# Fitting a minibinder to a Planctomycetota transcriptional repressor

An arginine projects from a helix of the target, a transcriptional repressor from Planctomycetota, offering a binder both a positive tip and a long stem to pack against.

Target sequence: MSRSTQQRAAIRACLEAAPGPLLPEEVLAIAQRECATLGQATVYRTLAALELEGDVARVVAADGRARFERTQGHHHHFACRSCDRVFDVEGCRSSAAALTRGLPEGFVLEGHDVWLQGLCAGCAG

Starting minibinder, 82 residues: QKSKKKKFREKILRFIKELDEYEEYEKELDEAFEKFFELYFKTGAKRRGGHGFDFENESEMWEAFEEFEKIFKEFKKKKKKQ

Backbone model:
Amino acid sequence: MSRSTQQRAAIRACLEAAPGPLLPEEVLAIAQRECATLGQATVYRTLAALELEGDVARVVAADGRARFERTQGHHHHFACRSCDRVFDVEGCRSSAAALTRGLPEGFVLEGHDVWLQGLCAGCAG
Amino acid sequence: QKSKKKKFREKILRFIKELDEYEEYEKELDEAFEKFFELYFKTGAKRRGGHGFDFENESEMWEAFEEFEKIFKEFKKKKKKQ
Repeated sequence: MSRSTQQRAAIRACLEAAPGPLLPEEVLAIAQRECATLGQATVYRTLAALELEGDVARVVAADGRARFERTQGHHHHFACRSCDRVFDVEGCRSSAAALTRGLPEGFVLEGHDVWLQGLCAGCAG
Repeated sequence: QKSKKKKFREKILRFIKELDEYEEYEKELDEAFEKFFELYFKTGAKRRGGHGFDFENESEMWEAFEEFEKIFKEFKKKKKKQ
């Protein structure tokens, strides 16, 4: 397996297994376990390529730092205030009708994002 | 604005694919990539909601990209001599 193929596979596997979007340094730390020669430059390069190809999406939390996750359908995020990890919230439980009722007349709803905040199970316990 | 973003995206992808053809890199090239991509990701990080490419710090990013291009060209010259 070529260097770039092995490194890309390790990064993809890391993102596929993650419970939420990851910082580049988190991707490096996790993927290095499977590919010891992986460096920070390669992680940046690979994440950029995957994002440009549409396989990875960028998620920016309140801390202003870009995180990355596999491209997937509409979903929401939970930010833990203790460990700073971000987790996927499965599914969208909001209805367009419910969200639209709060809008002024003539407004057109084109989308929404929900950010939950609190403590994850590991930090709550 | 969209046309410039598309051309830049294509250019970045082309350079990444070229680099992937090499098995070993020099430290200087890795450092140049890190510097460029830090700015590239910061540019997107200034906007909440994650709209992909956002070039509000465009000039800094372009300057870093040009420096990376120079270093990559020198790296390729060294590989041809070897």

That arginine is target Arg45, and the binder's first two helices settle around it and its neighbours. Residues below belong to the binder unless marked as the target's. Every structure and binding outcome here comes from computation rather than experiment.

## Asp20 to Ser, Tyr25 to Trp, Asp30 to Val, Arg48 to Phe

Would these replacements disrupt binding? Yes, predicted binding weakens, and the starting design remains the current lead.

Asp20 forms a salt bridge with target Arg45, with Tyr25 and Asp30 nearby. Removing two acids there may hurt, but this candidate has no reliable pose to check.

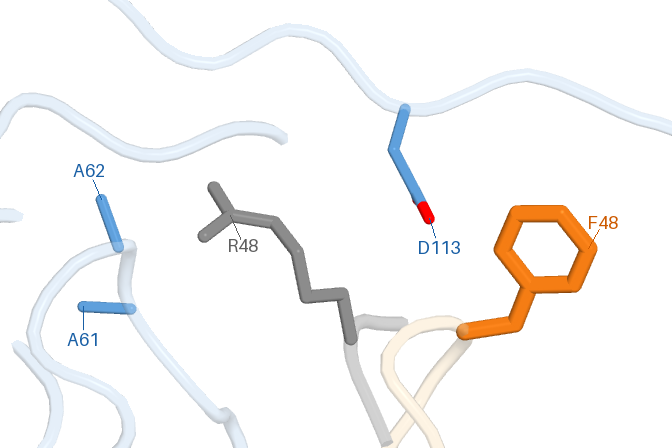
Arg48 to Phe, overlaid on the earlier pose, with the old side chain gray, the new orange, and target Ala61, Ala62 and Asp113 blue. Here and below, any dashes link polar atoms that lie close in one sampled model; a bond that most other predictions lack is treated as absent in the text.

## Leu19 to Asn, Glu34 to Ala, Phe41 to Tyr

What is this trio likely to do to binding? Diminish it, the prediction says.

In the current lead, Leu19 touches target Arg45, Glu34 hydrogen-bonds to the backbone of target Ala41, and Phe41 nestles among target Tyr44, Ala48 and Phe68. The candidate's placement is uncertain, and no single replacement can be blamed.

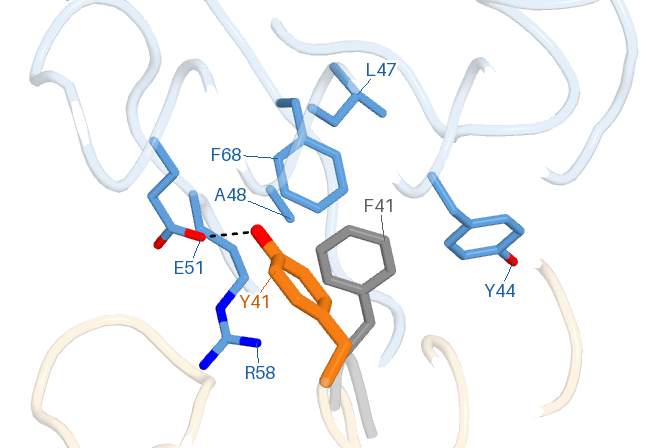
Phe41 to Tyr among target Tyr44, Ala48 and Phe68.

## Lys5 to Arg, Phe37 to Leu, Glu67 to Asn

Would this candidate outcompete the current lead? Plausibly yes, by a large predicted margin, and all three replacements carry forward.

Only position 37, on helix 2, steadily touches the target. Leucine meets target Tyr44, Arg45 and Ala48 as phenylalanine does, perhaps fitting more comfortably, though its effect is not isolated. Nearby, Glu34 gains a hydrogen bond to target Gln40.

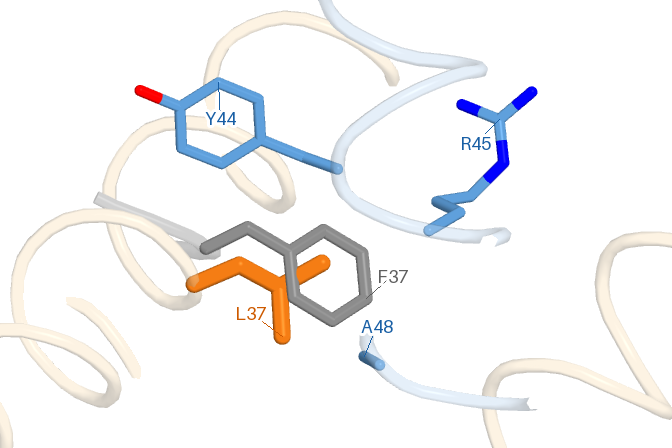
Phe37 to Leu against target Tyr44, Arg45 and Ala48.

## Asp30 to Asn, Leu37 to Phe, Glu38 to Asp, Lys81 to Ala

Do these replacements leave affinity intact? No, predicted affinity drops sharply.

They neutralize Asp30, a salt-bridge partner of target Arg45, shorten Glu38 beside target Tyr44, and restore the ring at 37. That fits a preference for Leu37, but without a trustworthy pose the cause stays open.

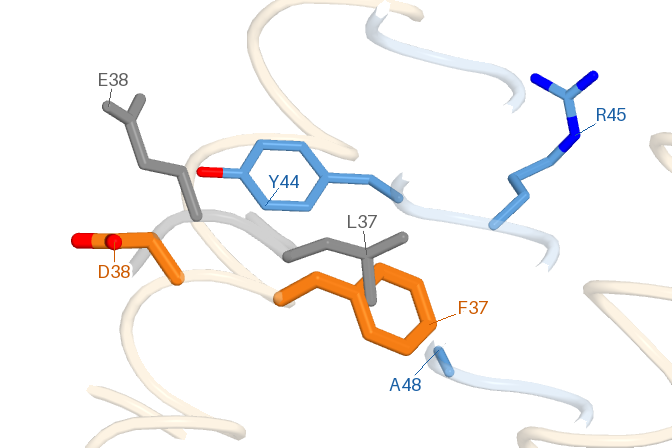
Leu37 to Phe and Glu38 to Asp near target Tyr44, Arg45 and Ala48.

## Arg48 to Lys

Would you say this pushes affinity up or down? Neither way, as modelled, so it is set aside.

The loop arginine only grazes target Arg58 and Val60, and lysine makes no lasting contact, so there seems little to lose.

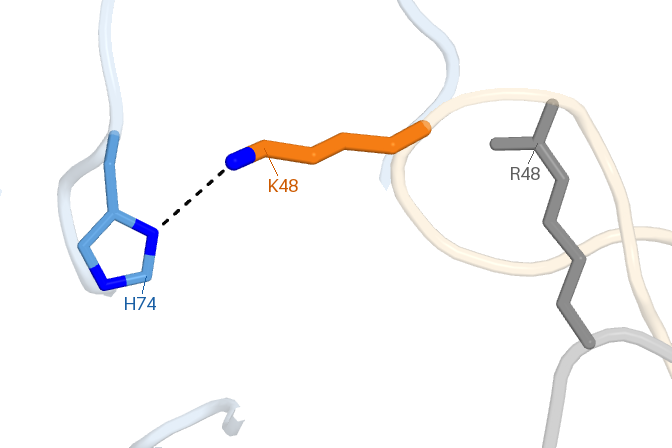
Arg48 to Lys near target His74, with the old binder overlaid on the new pose.

## Ile16 to Leu

Does this compromise recognition of the target? Yes, predicted binding suffers, and isoleucine stays.

On helix 1, Ile16 rests against target Ala48 and Ala49. Leucine keeps both and adds target Arg45, so the contacts alone do not explain the loss.

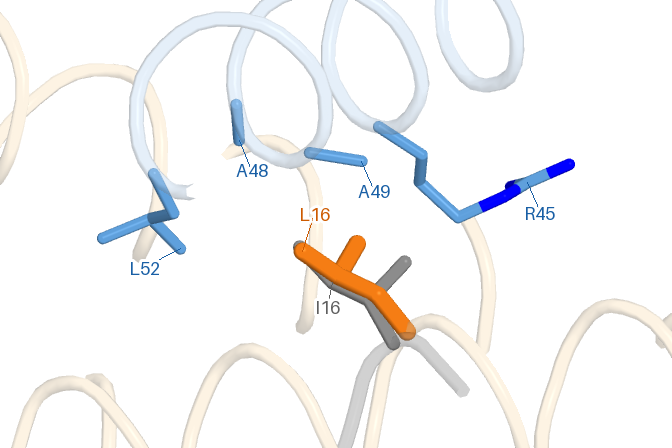
Ile16 to Leu beside target Arg45, Ala48, Ala49 and Leu52.

## Tyr25 to Leu

Would this replacement disrupt binding? No, it enhances predicted binding and joins the current lead.

The loop tyrosine leans on target Arg45, whereas leucine hardly reaches it, and Asp20 regains its salt bridge to that arginine. Removing the ring may give the arginine room to settle.

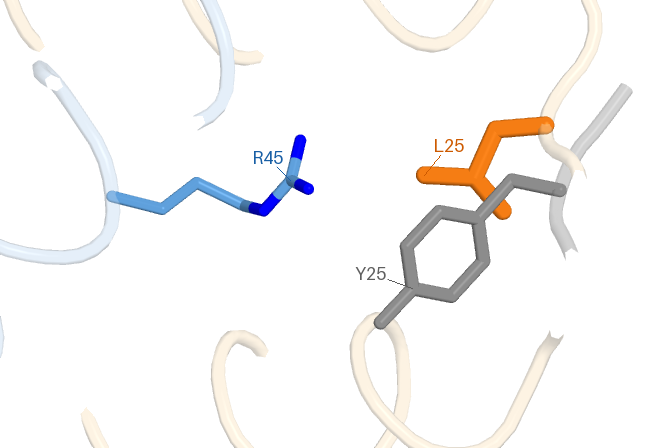
Tyr25 to Leu beside target Arg45.

## Arg48 to Lys, alongside Leu25

What is lysine likely to do to binding now? Likely nothing, by the computation, and the current lead stands.

Lysine touches target Val59 where arginine has no stable partner, but the charge is unchanged and the contact apparently adds little.

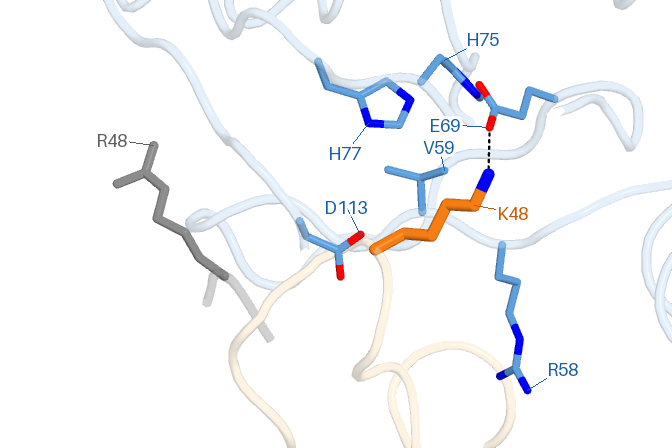
Arg48 to Lys near target Arg58 and Val59, with the old binder overlaid.

## Phe8 to Leu, Arg9 to Asp, Glu34 to Ile, Arg48 to Lys

Would this candidate beat the current lead to the target? Yes, it is predicted to, and all four replacements are kept.

Asp9 still touches target Leu52, giving up a salt bridge with target Glu51 but removing a positive charge near target Arg58. Ile34 loses a hydrogen bond to target Gln40 while still covering target Gln40, Ala41 and Tyr44. Positions 8 and 48 make no steady contact.

Elsewhere, Glu38 gains a hydrogen bond to target Tyr44, while the Asp20 bridge and Leu37's contact with target Arg45 lapse. Greasier packing at 34 may help. So may charge relief at 9, although Arg5 now approaches target Arg58 instead.

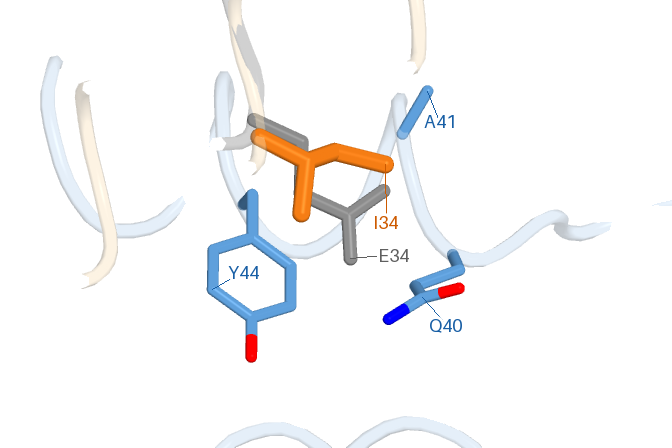
Glu34 to Ile against target Gln40, Ala41 and Tyr44.

## Ile12 to Leu, Ile16 to Leu, Lys80 to Ala

Does affinity survive these replacements? Yes, predicted affinity is about level, and none is adopted.

Both leucines keep the isoleucines' partners, including target Leu52 for position 12, and position 80 lies outside the interface. The earlier cost of Leu16 may therefore depend on its surroundings.

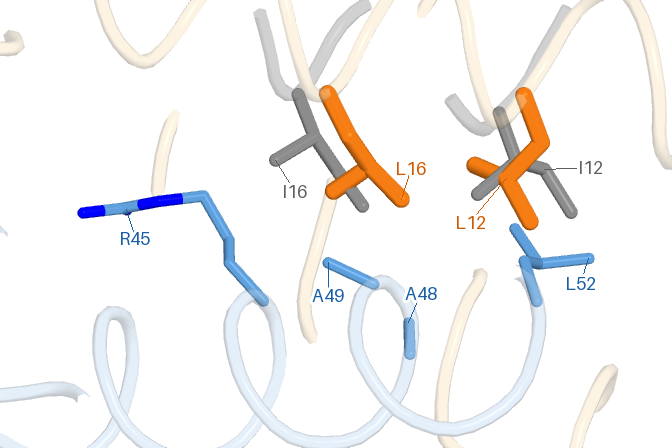
Ile12 to Leu and Ile16 to Leu along target Arg45, Ala48, Ala49 and Leu52.

## Asp30 to Asn, Thr43 to Leu, Ala45 to Pro

Which way would you expect affinity to move? In neither direction, the prediction suggests, so the current lead holds.

Asn30 turns the salt bridge with target Arg45 into a hydrogen bond, and Pro45 eases away from target Arg58. Possibly in compensation, Asp20 pairs with target Arg45 again and the Gly44 backbone bonds to target Arg58.

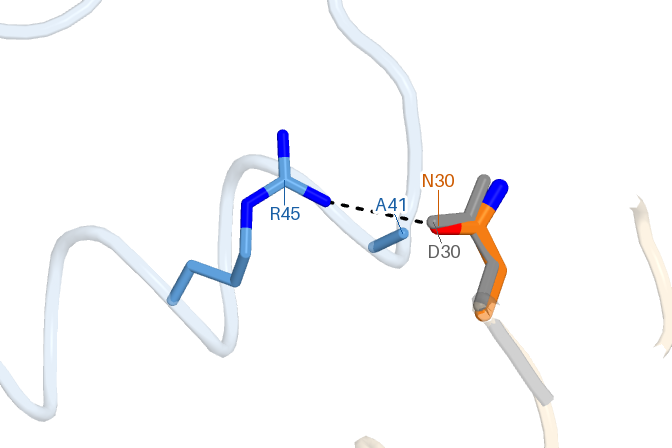
Asp30 to Asn beside target Ala41 and Arg45.

## Gly44 to Pro

Does this compromise recognition? No, modelled binding is unaffected, and glycine stays.

Proline restricts a backbone, but neither residue steadily meets the target from this loop. A new backbone hydrogen bond from Thr43 to target Arg58 brings no evident benefit.

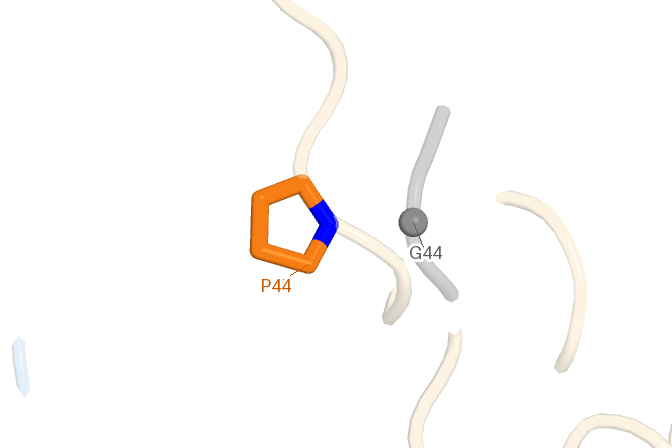
Gly44 to Pro, with the old binder overlaid and no target residue close enough to draw.

## Lys17 to Arg

Would this disrupt binding? No, predicted binding looks undisturbed, and the current lead is retained.

Arginine forms a salt bridge with target Glu53 that lysine lacks. Water competes for exposed charges, which may be why the pair earns nothing.

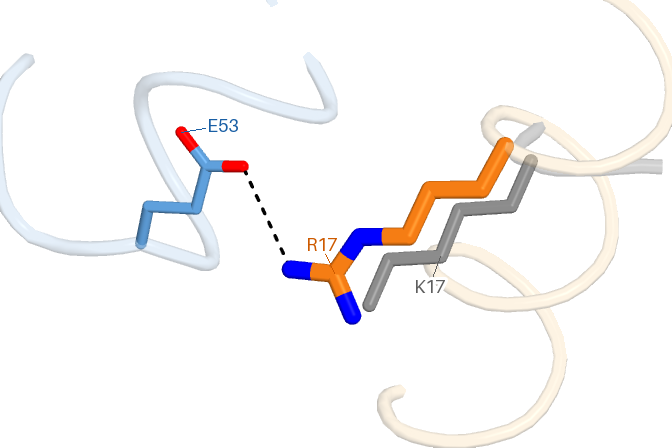
Lys17 to Arg beside target Glu53.

## Phe33 to His, Tyr40 to Leu, Phe41 to Leu

What are these likely to do to binding? Diminish it greatly, according to the prediction.

In the current lead, Phe33 lies against target Arg45, Phe41 meets target Tyr44, Ala48 and Phe68, and the backbones of Tyr40 and Phe41 bond to target Arg58. Losing broad aromatic surfaces may unseat helix 2, though no dependable pose emerges to show it.

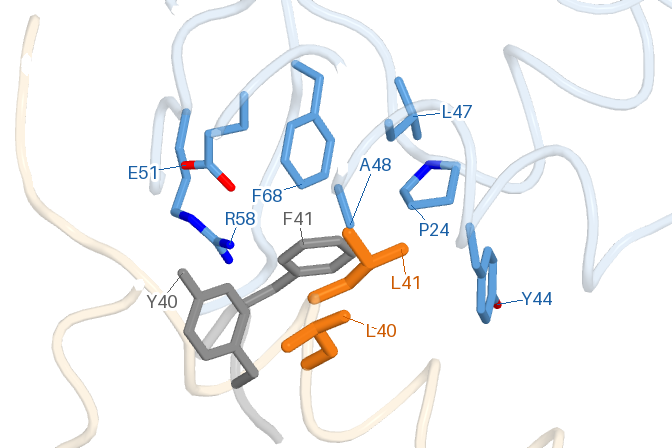
Tyr40 to Leu and Phe41 to Leu near target Tyr44, Ala48, Arg58 and Phe68.

## Asp9 to Tyr, Ile12 to Leu, Leu19 to Arg, Glu38 to Gln

Would this candidate outcompete the current lead? No, it is predicted to lose heavily.

Positions 9 and 12 still touch target Leu52, and Gln38 keeps the hydrogen bond to target Tyr44. Arg19, however, puts a positive charge beside target Arg45 just as two acids disappear. Repulsion is a plausible cause, though untested alone.

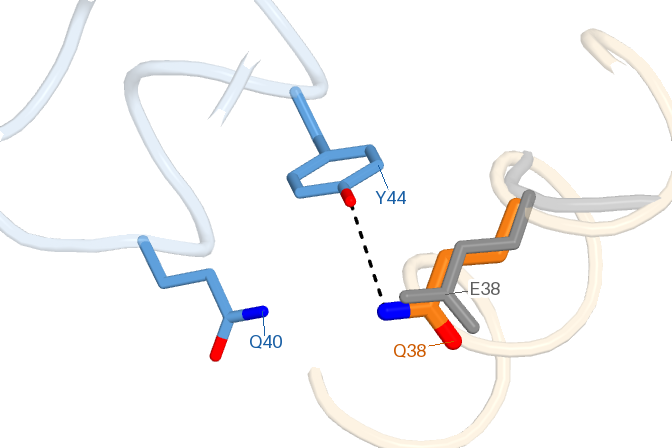
Glu38 to Gln near target Gln40 and Tyr44.

## Thr43 to Leu, Ala45 to Pro, Gly52 to Pro

Do these replacements leave affinity intact? Yes, as computed, though without a gain they are dropped.

Positions 43 and 45 lose their contact with target Arg58, already faint for Thr43, and position 52 has no steady partner. These loop side chains appear dispensable.

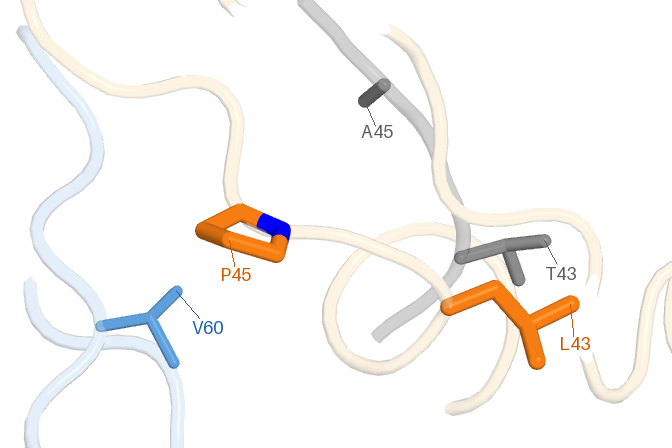
Thr43 to Leu and Ala45 to Pro near target Val60, with the old binder overlaid.

## What this target wants

The best design carries Arg5, Leu8, Asp9, Leu25, Ile34, Leu37, Lys48 and Asn67. It is predicted to bind far better than the start, with a confidently modelled interface.

Final sequence: QKSKRKKLDEKILRFIKELDEYEELEKELDEAFIKFLELYFKTGAKRKGGHGFDFENESEMWEAFENFEKIFKEFKKKKKKQ

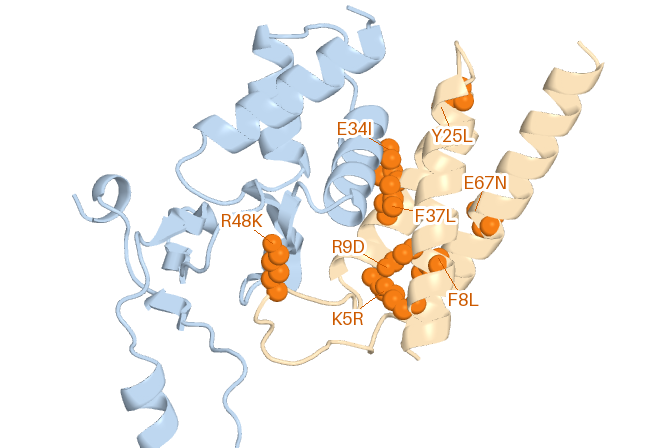
The final complex, with the target pale blue, the binder pale orange and side chains that differ from the start as orange spheres.

The predictions favor a mostly hydrophobic face across two helices. Ile12, Leu13 and Ile16 cover target Ala48, Ala49 and Leu52. Aliphatic Ile34 and Leu37 and aromatic Phe41 surround target Tyr44, with Glu38 supplying a hydrogen bond. Around target Arg45, they favor nonpolar Leu19 and Phe33, an acid or hydrogen-bond acceptor at 30, and leucine over tyrosine at 25, the only gain traced to a single replacement.

They caution against positive charge beside target Arg45, phenylalanine at 37, and replacing the aromatics at 33, 40 and 41 together, though each warning comes from combined replacements. Extra contacts from position 17 or the loop after helix 2 bring little predicted benefit.